# Substitutions in a minibinder against a mycobacterial esterase

The surface that this binder covered, on an esterase from Mycobacteriaceae, consisted of a short helix, the loop rich in glycine and proline that follows it, and a neighbouring strand. It offered a mixture of hydrophobic side chains, charged groups and exposed backbone to a minibinder of 94 residues. All the structures and binding outcomes described here came from computation, not from experiment.

Target sequence: MACIAVSVAATAAAGCNSVDPSSLAESGTPVSTSRIPTPSGQYVVQGEILRKYADSGGPSGPLGTPISNELPAPNGGQYTKFQTGVIYWSPRSGAHILSGAIRAAWESNGGPDGPLGYPVSDQRPIPGGSVADFEHGTITDTGGQAHVVTR

Starting binder sequence: DELEDDSLIKLFDVEYPTEEEAKKSVENSKKYIKENGAEEKKMEEKPKRPKDISPGAKLLIAFRFKDPNSGKYKPQKLFKLPNGKYLLAAYPKQ

Computed backbone of the complex, before any changes:
């Protein structure tokens, strides 16, 4: 069964299923895809997550290689897991990188369904730690201790 | 006019419709890597031409990012394709 010709119906979870029919159908244009071989298998990174991944250095950058295909996320979003972090995407907020204590705190606080919503910025360094912005707040990591501010 | 290397098979690629978008992605990746503690290094030797790239493709940019785990550099290359699109490809560390 051809991966790209797969209908909206559920297909096997292999790399073929990572080409989400809903994102292809909605755009009306082919979604950019890249199949990335890793020691644990081949994974497909696509769409705006692929563009963000490339903008962060791809397999050459700090995220390393993917460890999952694209997976659905609440409220029409998607995410892909990498060796050191994750990229989450939503139609409202775009694709953004999270890792470490900020990712852990966000996911423990309900992730995209939680009070913060989706990330709206990449996680970035600040003096003494790092910070990421979300639809409804901010998480700051200082010394491995996450501080969540909801607004 | 570039050296071919049969062992260079890309791990990753992204196509861009315009040179401006492709170059912006290269600049974004360099900025991101710099902000996250990694070091960029220009390729000092003539870049080798990967076998898995179209014969008519023209190399525009070649650079490397330092892998923090191994301390070795991982190359990236930007090509202009014969079809008018632009391909950014990442390769295994060398």
């Amino acid at each position: 069964m051809a991966c790209i010709a797969v209908s909206v119906a559920a297909t096997a979870a292999a790399g073929c299923n990572s080409v989400d029919p809903s994102s292809l159908a909605e755009s009306g244009t082919p979604v950019s895809t890249s199949r990335i071989p890793t020691p644990s298998g081949q994974y497909v990174v696509q769409g705006e997550i692929l563009r963000k991944y490339a903008d962060s250095g791809g397999p050459s950058g700090p995220l390393g290689t993917p460890i999952s295909n694209e997976l659905p996320a609440p409220n029409g979003g998607q995410y892909t897991k990498f060796q050191t972090g994750v990229i989450y995407w939503s139609p409202r907020s775009g694709a953004h990188i999270l890792s470490g204590a900020i990712r852990a705190a966000w996911e423990s606080n309900g992730g995209p369904d939680g009070p913060l919503g989706y990330p709206v910025s990449d996680q970035r360094p600040i003096p003494g730690g790092s910070v990421a912005d979300f639809e409804h707040g901010t998480i700051t990591d200082t010394g491995g201790q996450a501080h969540v501010v909801t607004r | 006019d570039e050296l071919e290397d049969d062992s260079l098979i890309k791990l990753f690629d992204v196509e861009y419709p315009t040179e401006e978008e492709a170059k912006k992605s290269v600049e974004n990746s360099k900025k991101y890597i710099k902000e996250n503690g990694a070091e960029e290094k220009k390729m000092e030797e003539k870049p080798k031409r990967p076998k898995d790239i179209s014969p008519g493709a023209k190399l525009l940019i070649a650079f490397r990012f330092k892998d923090p785990n191994s301390g070795k550099y991982k190359p990236q290359k930007l090509f202009k394709l014969p079809n008018g699109k632009y391909l950014l490809a990442a390769y295994p560390k060398q």

In the starting model, the binder's first strand made backbone hydrogen bonds to target Ser34 and Arg51, and set Phe12 among target Ile36, Leu50, Tyr53, Ala54 and Pro59. The binder's second helix gathered Ser25, Asn28 and Ser29 around target Asp55, while its Phe65, Lys74 and Gln76 lay against target Ser60. Each trial made one substitution in the running best, which at first was this starting design.

## Trial 1: Histidine in place of Gln76

Histidine in place of Gln76, on the binder's third strand, was expected to enhance affinity, and the variant became the running best. The glutamine had rested against target Ser60 while hydrogen bonding to the backbone of target Gly57. Histidine both touched Ser60 and hydrogen bonded to it, which suggests that a compact polar ring suited this small hydroxyl partner.

Other contacts moved as well and may have contributed. Binder Pro68 came against target Gly61, while binder Phe12 and Ala90 drew away from target Ser34 and Pro59, respectively.

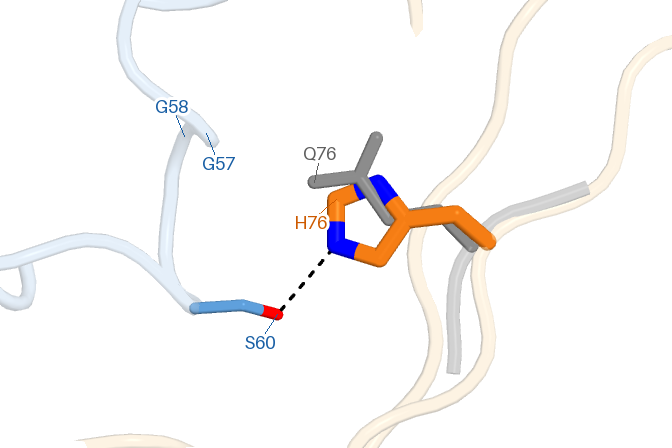
Histidine (orange) in place of binder Gln76 (gray), with target Gly57, Gly58 and Ser60 in blue. The close-ups each come from a single predicted structure, whose polar contacts are dashed; the text follows the consensus of the predictions, so the two can differ.

## Trial 2: Isoleucine in place of Leu11

With isoleucine in place of Leu11, on the binder's first strand, predicted affinity was essentially unchanged, so leucine stayed. Both isomers lay against target Pro59, whose ring apparently accepted either branching pattern. An added hydrogen bond between binder Asp13 and target Ser34 brought no clear benefit.

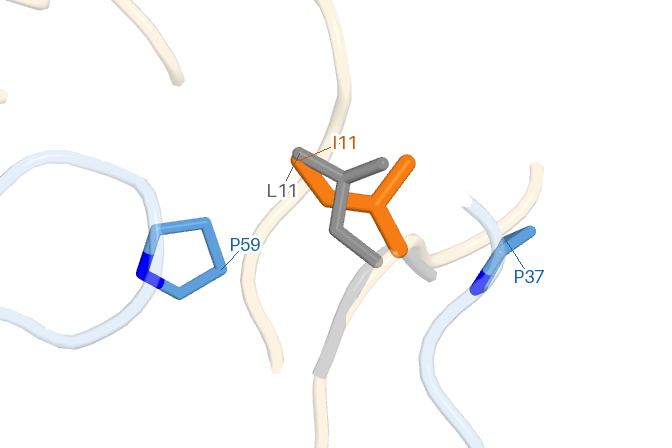
Isoleucine in place of binder Leu11, with target Pro37 and Pro59.

## Trial 3: Isoleucine in place of Lys10

Putting isoleucine in place of Lys10, in a binder loop, was expected to reduce affinity, and it was not kept. The lysine had only grazed target Pro37, and isoleucine found no lasting partner. Binder Phe12 and Asp13 actually gained contacts with target Ser34, so the contacts did not explain the decline.

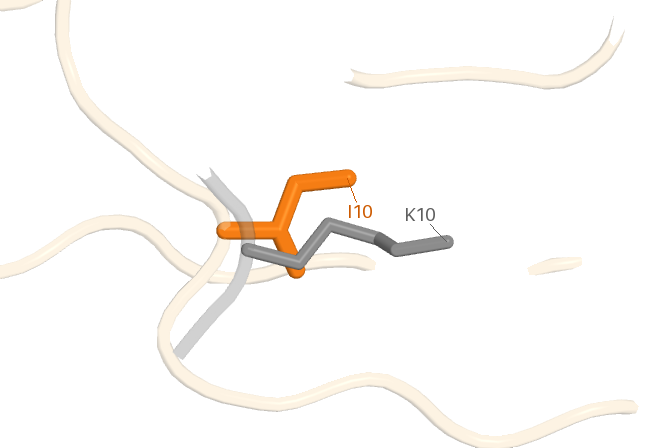
Isoleucine in place of binder Lys10, with no target residue near enough to be drawn.

## Trial 4: Tyrosine in place of Asn28

A reduction in affinity was expected from tyrosine in place of Asn28, on the binder's second helix, and the running best stood. Asparagine had both leaned on target Asp55 and hydrogen bonded to it. Tyrosine still touched Asp55, but its hydrogen bond went to target Asp122 instead. The short amide was probably well placed to donate to the Asp55 carboxylate, and the new bond seems to have been a poor exchange.

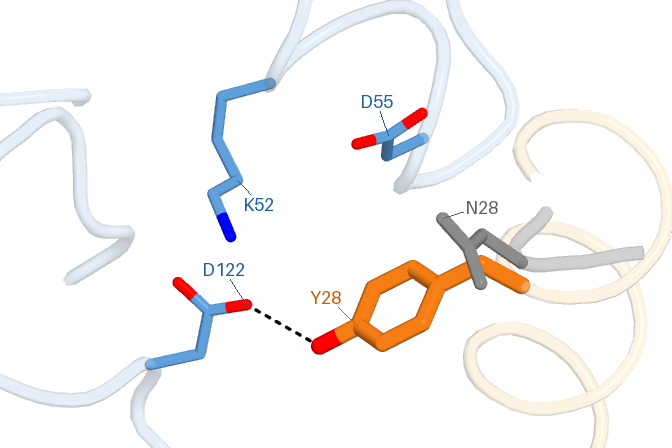
Tyrosine in place of binder Asn28, with target Lys52, Asp55 and Asp122.

## Trial 5: Glutamate in place of Asn36

Further along the same helix, glutamate in place of Asn36 was expected to reduce affinity and was dropped. Asparagine had merely brushed target Pro62 and Pro125, whereas glutamate settled against Pro62. Binder Val14 and Ile33 gained packing too, but binder Asn28 lost its hydrogen bond to target Asp55, and binder Pro68 left target Gly61. Those losses, perhaps with the cost of holding a charge against a nonpolar ring, may have outweighed the gains.

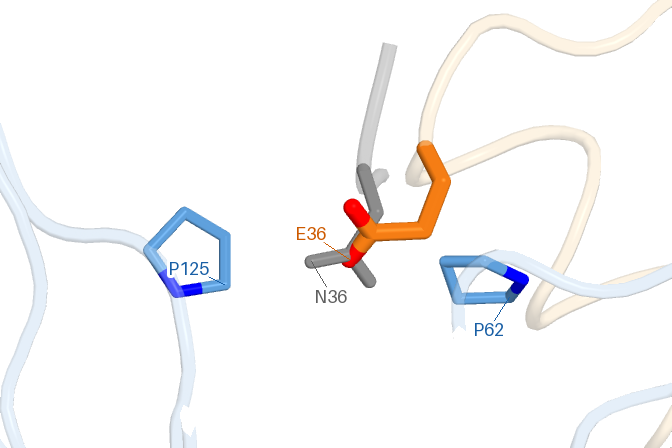
Glutamate in place of binder Asn36, with target Pro62 and Pro125.

## Trial 6: Phenylalanine in place of Ile33

Phenylalanine in place of Ile33, also on the binder's second helix, was expected to reduce affinity sharply, so isoleucine remained. In the running best it had sat against target Gly57, but the variant could not be placed on the target with any confidence. Packing against glycine means approaching the main chain itself, and there may have been no room for an aromatic ring.

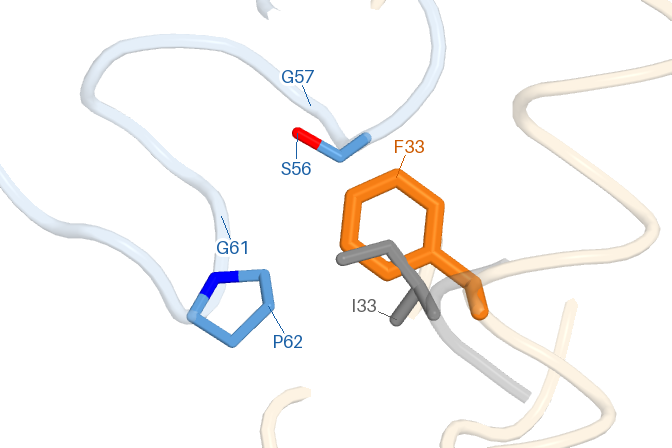
Phenylalanine in place of binder Ile33, with target Ser56, Gly57, Gly61 and Pro62.

## Trial 7: Glutamate in place of Tyr16

A large loss of affinity was predicted for glutamate in place of Tyr16, on the binder's first strand, and the substitution was discarded. Tyrosine had lain against target Arg51. Although a carboxylate can pair with arginine, this variant yielded no reliable binding arrangement. The likely inference is that the position needed a broad surface for the arginine to rest on, which an opposite charge could not replace.

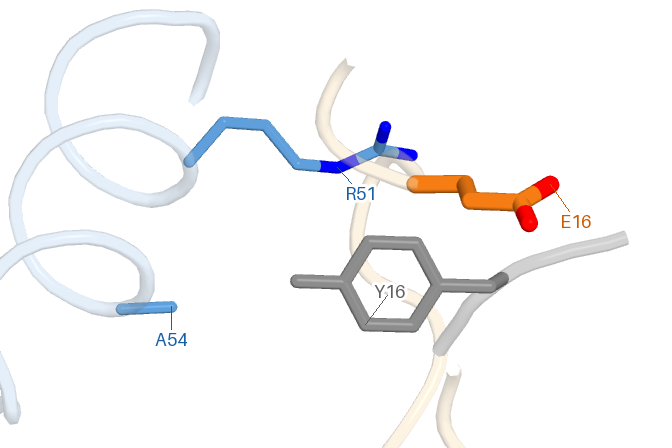
Glutamate in place of binder Tyr16, with the variant superimposed on the earlier design's pose beside target Arg51 and Ala54.

## Trial 8: Asparagine in place of Pro68

Asparagine in place of Pro68, in a binder loop, was expected to reduce affinity and went no further. Proline had touched target Gly61, while asparagine made no persistent contact. Binder Phe65 also parted from target Gly57, and new packing by binder Phe12, Val14 and Asn36 did not compensate. Because proline restricts the backbone, it may have helped hold this loop against the target.

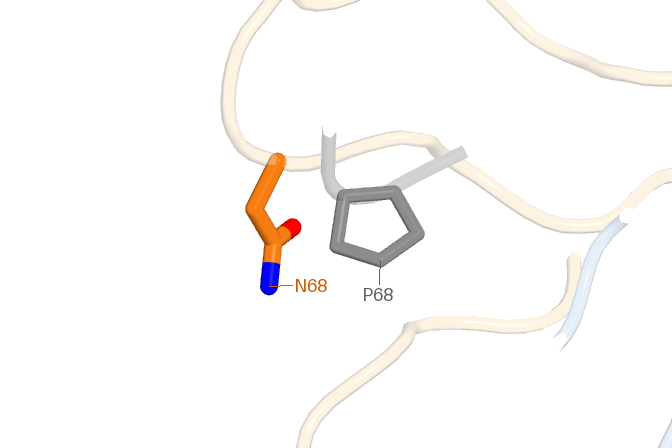
Asparagine in place of binder Pro68, with the old binder superimposed on the new pose and no target residue close enough to show.

## Trial 9: Methionine in place of Phe12

On the binder's first strand, methionine in place of Phe12 was expected to enhance affinity, and it joined His76 in the running best. It touched the same target residues as phenylalanine had: Ile36, Leu50, Tyr53, Ala54, Gly58 and Pro59. A flexible thioether chain may have fitted this largely hydrophobic patch more comfortably than a rigid ring. Binder Asp13 also gained a hydrogen bond to target Ser34, but that bond had appeared in trials 2 and 3 without an improvement, so it was unlikely to be the whole explanation.

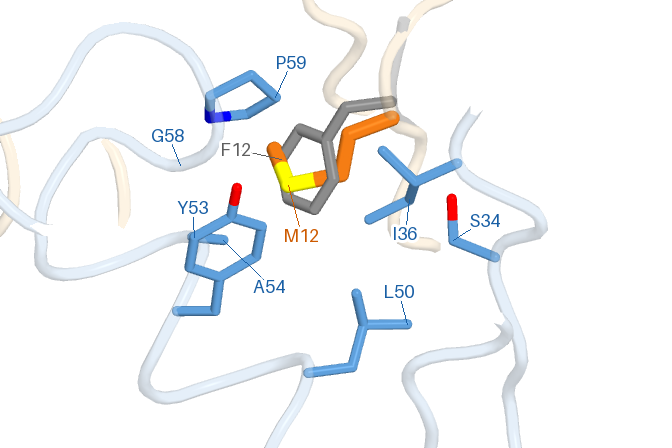
Methionine in place of binder Phe12, with target Ser34, Ile36, Leu50, Tyr53, Ala54, Gly58 and Pro59.

## Trial 10: Alanine in place of Ser29

Predicted affinity fell steeply with alanine in place of Ser29, on the binder's second helix, and serine was retained. Both residues packed against target Asp55 and shared a main-chain hydrogen bond with it, and binder Ala90 even regained target Pro59. The serine hydroxyl presumably mattered, but the contacts did not reveal how.

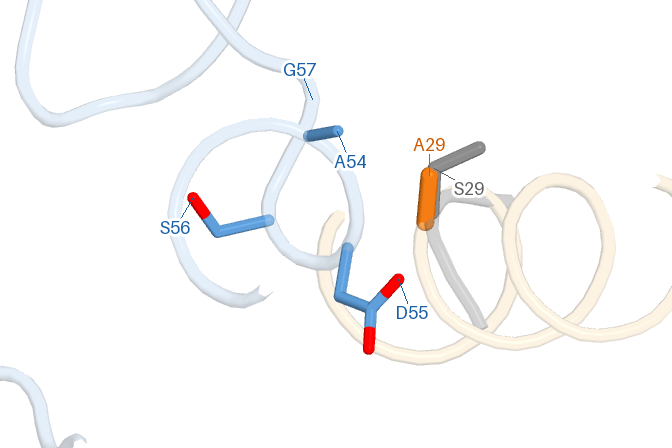
Alanine in place of binder Ser29, with target Ala54, Asp55, Ser56 and Gly57.

## Trial 11: Glutamate in place of Asp13

Glutamate in place of Asp13, on the binder's first strand, was expected to leave affinity about the same and was not adopted. The backbone hydrogen bond to target Ser34 survived, the side-chain bond disappeared, and binder Ala90 picked up target Pro59. Either the side-chain bond contributed little or the new packing offset its loss.

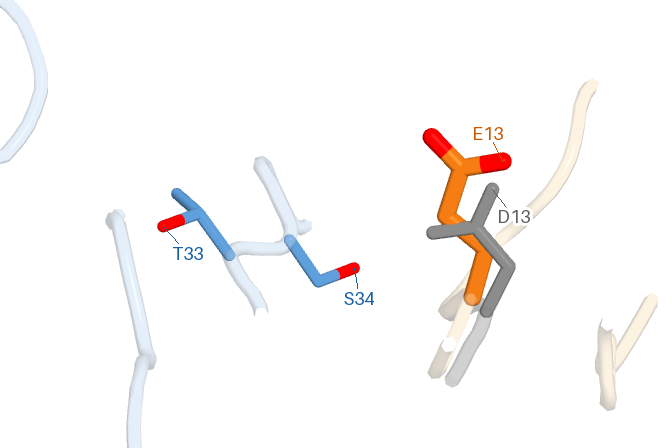
Glutamate in place of binder Asp13, with target Thr33 and Ser34.

## Trial 12: Leucine in place of Ile33

Leucine in place of Ile33, on the binder's second helix, was expected to reduce affinity, leaving the running best as it was. Leucine still reached target Gly57, but binder Phe65 lost its contacts with target Gly57 and Ser60. Together with the phenylalanine trial, this suggested that isoleucine's particular shape mattered, perhaps by letting Phe65 approach the same target loop.

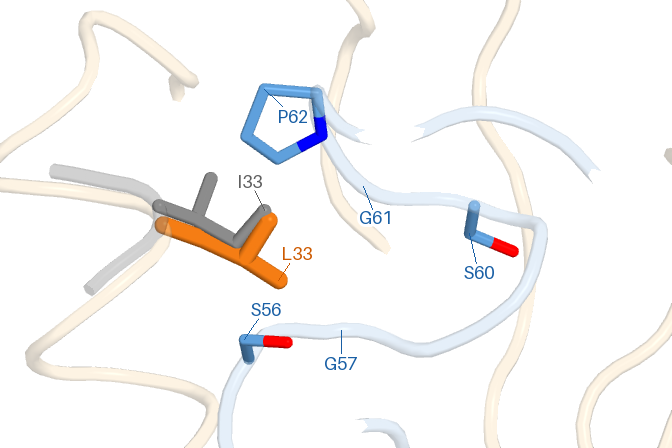
Leucine in place of binder Ile33, with target Ser56, Gly57, Ser60, Gly61 and Pro62.

## Trial 13: Tyrosine in place of Pro75

Enhanced affinity was expected with tyrosine in place of Pro75, on the binder's third strand, and it was carried forward with Met12 and His76. Neither residue made sustained contact with the target, so the effect was probably indirect. Binder Asn69 gained a hydrogen bond to the backbone of target Gly61, while binder Met12 lost target Ile36 and binder Phe65 lost target Gly57. Proline lacks a backbone NH and often distorts strands, so replacing it may have let this region settle differently against the target loop.

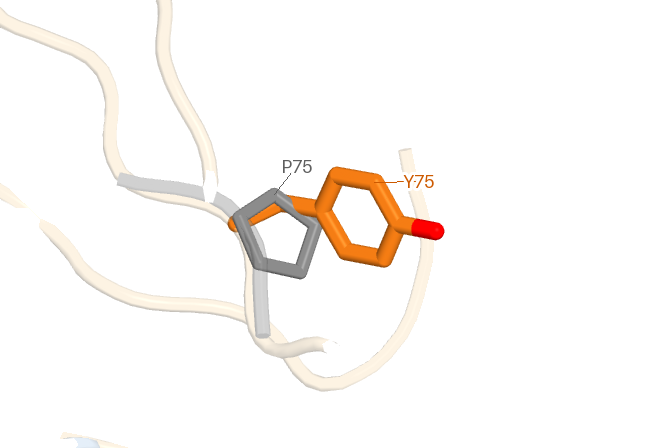
Tyrosine in place of binder Pro75, with no target residue near enough to be drawn.

## Trial 14: Proline in place of Ser29

Proline in place of binder Ser29 was expected to reduce affinity greatly and was rejected. The position lost both its packing and its main-chain hydrogen bond with target Asp55, and the binder moved on the target. Binder Ser25 no longer bonded to Asp55, and binder Met12 and Ile33 came away from target Gly58 and Gly57, respectively. Proline plausibly distorted the helix, although the alanine trial had shown that simply removing the hydroxyl was already costly.

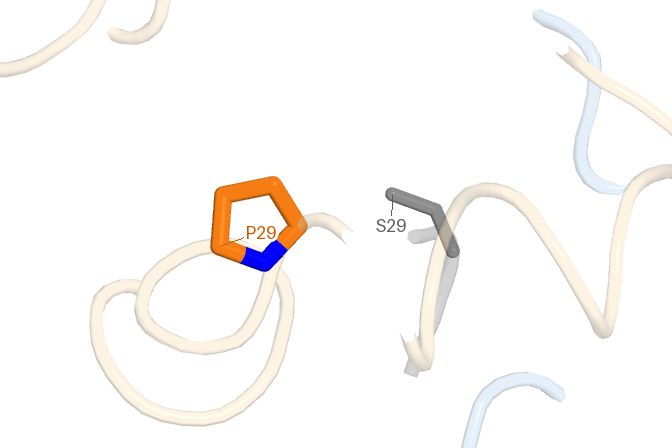
Proline in place of binder Ser29, with the old binder superimposed on the new pose and no target residue close enough to show.

## Trial 15: Glutamate in place of Asp13

Tried again with Tyr75 present, glutamate in place of binder Asp13 made no appreciable difference to expected affinity, and aspartate stayed. Once more only the backbone hydrogen bond to target Ser34 remained. This time no contact was gained elsewhere, strengthening the inference that the side-chain bond was dispensable.

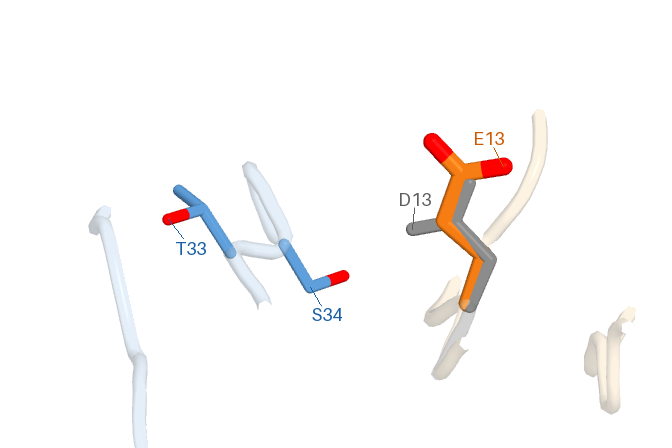
Glutamate in place of binder Asp13, beside target Thr33 and Ser34.

## Trial 16: Phenylalanine in place of Tyr16

Affinity was expected to hold roughly steady with phenylalanine in place of binder Tyr16, so the running best kept tyrosine. Either ring lay against target Arg51. Set beside the glutamate trial, this pointed to the aromatic ring as the useful part of the side chain, with little owed to the hydroxyl.

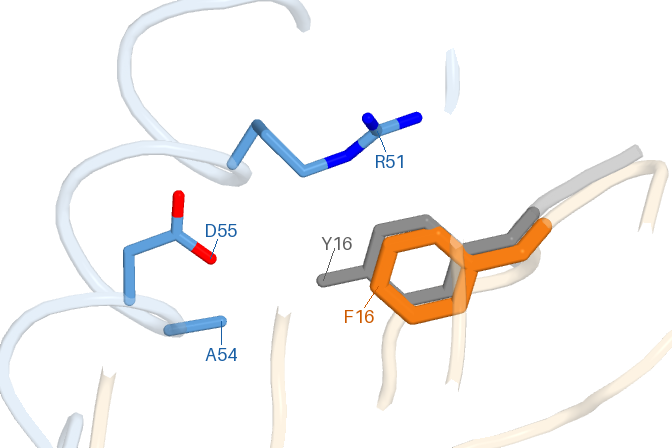
Phenylalanine in place of binder Tyr16, with target Arg51, Ala54 and Asp55.

## The design with Met12, Tyr75 and His76

The best design overall came from trial 13 and carried methionine in place of Phe12, tyrosine in place of Pro75 and histidine in place of Gln76. Its interface was modelled with confidence, and its predicted affinity was far better than that of the starting design.

Final binder sequence: DELEDDSLIKLMDVEYPTEEEAKKSVENSKKYIKENGAEEKKMEEKPKRPKDISPGAKLLIAFRFKDPNSGKYKYHKLFKLPNGKYLLAAYPKQ

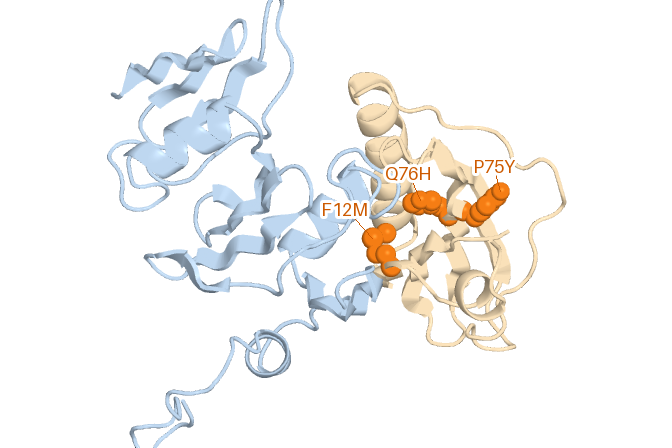
The final complex, with the target in pale blue, the binder in pale orange and the side chains that differ from the start as orange spheres.

## What the predictions favored against this target

Along the binder's first strand, the predictions favored a hydrophobic side chain at position 12, with methionine ahead of phenylalanine, against target Leu50, Tyr53, Ala54 and Pro59. Position 16 did best with an aromatic ring against target Arg51. Position 11 accepted leucine or isoleucine, and position 13 accepted either acidic residue while its backbone bonded to target Ser34.

On the binder's second helix, small polar residues surrounded target Asp55: Ser25, which was never varied, and Asn28 and Ser29, which outperformed their replacements. Against the target loop from Gly57 to Gly61, the favored binder residues were Ile33, Pro68 and a hydrogen-bonding His76, apparently helped indirectly by Tyr75.

The predictions argued most strongly against phenylalanine at binder position 33, glutamate at 16, and alanine or proline at 29. They also disfavored isoleucine at 10, tyrosine at 28, leucine at 33, glutamate at 36 and asparagine at 68, even though several of these added contacts with the target.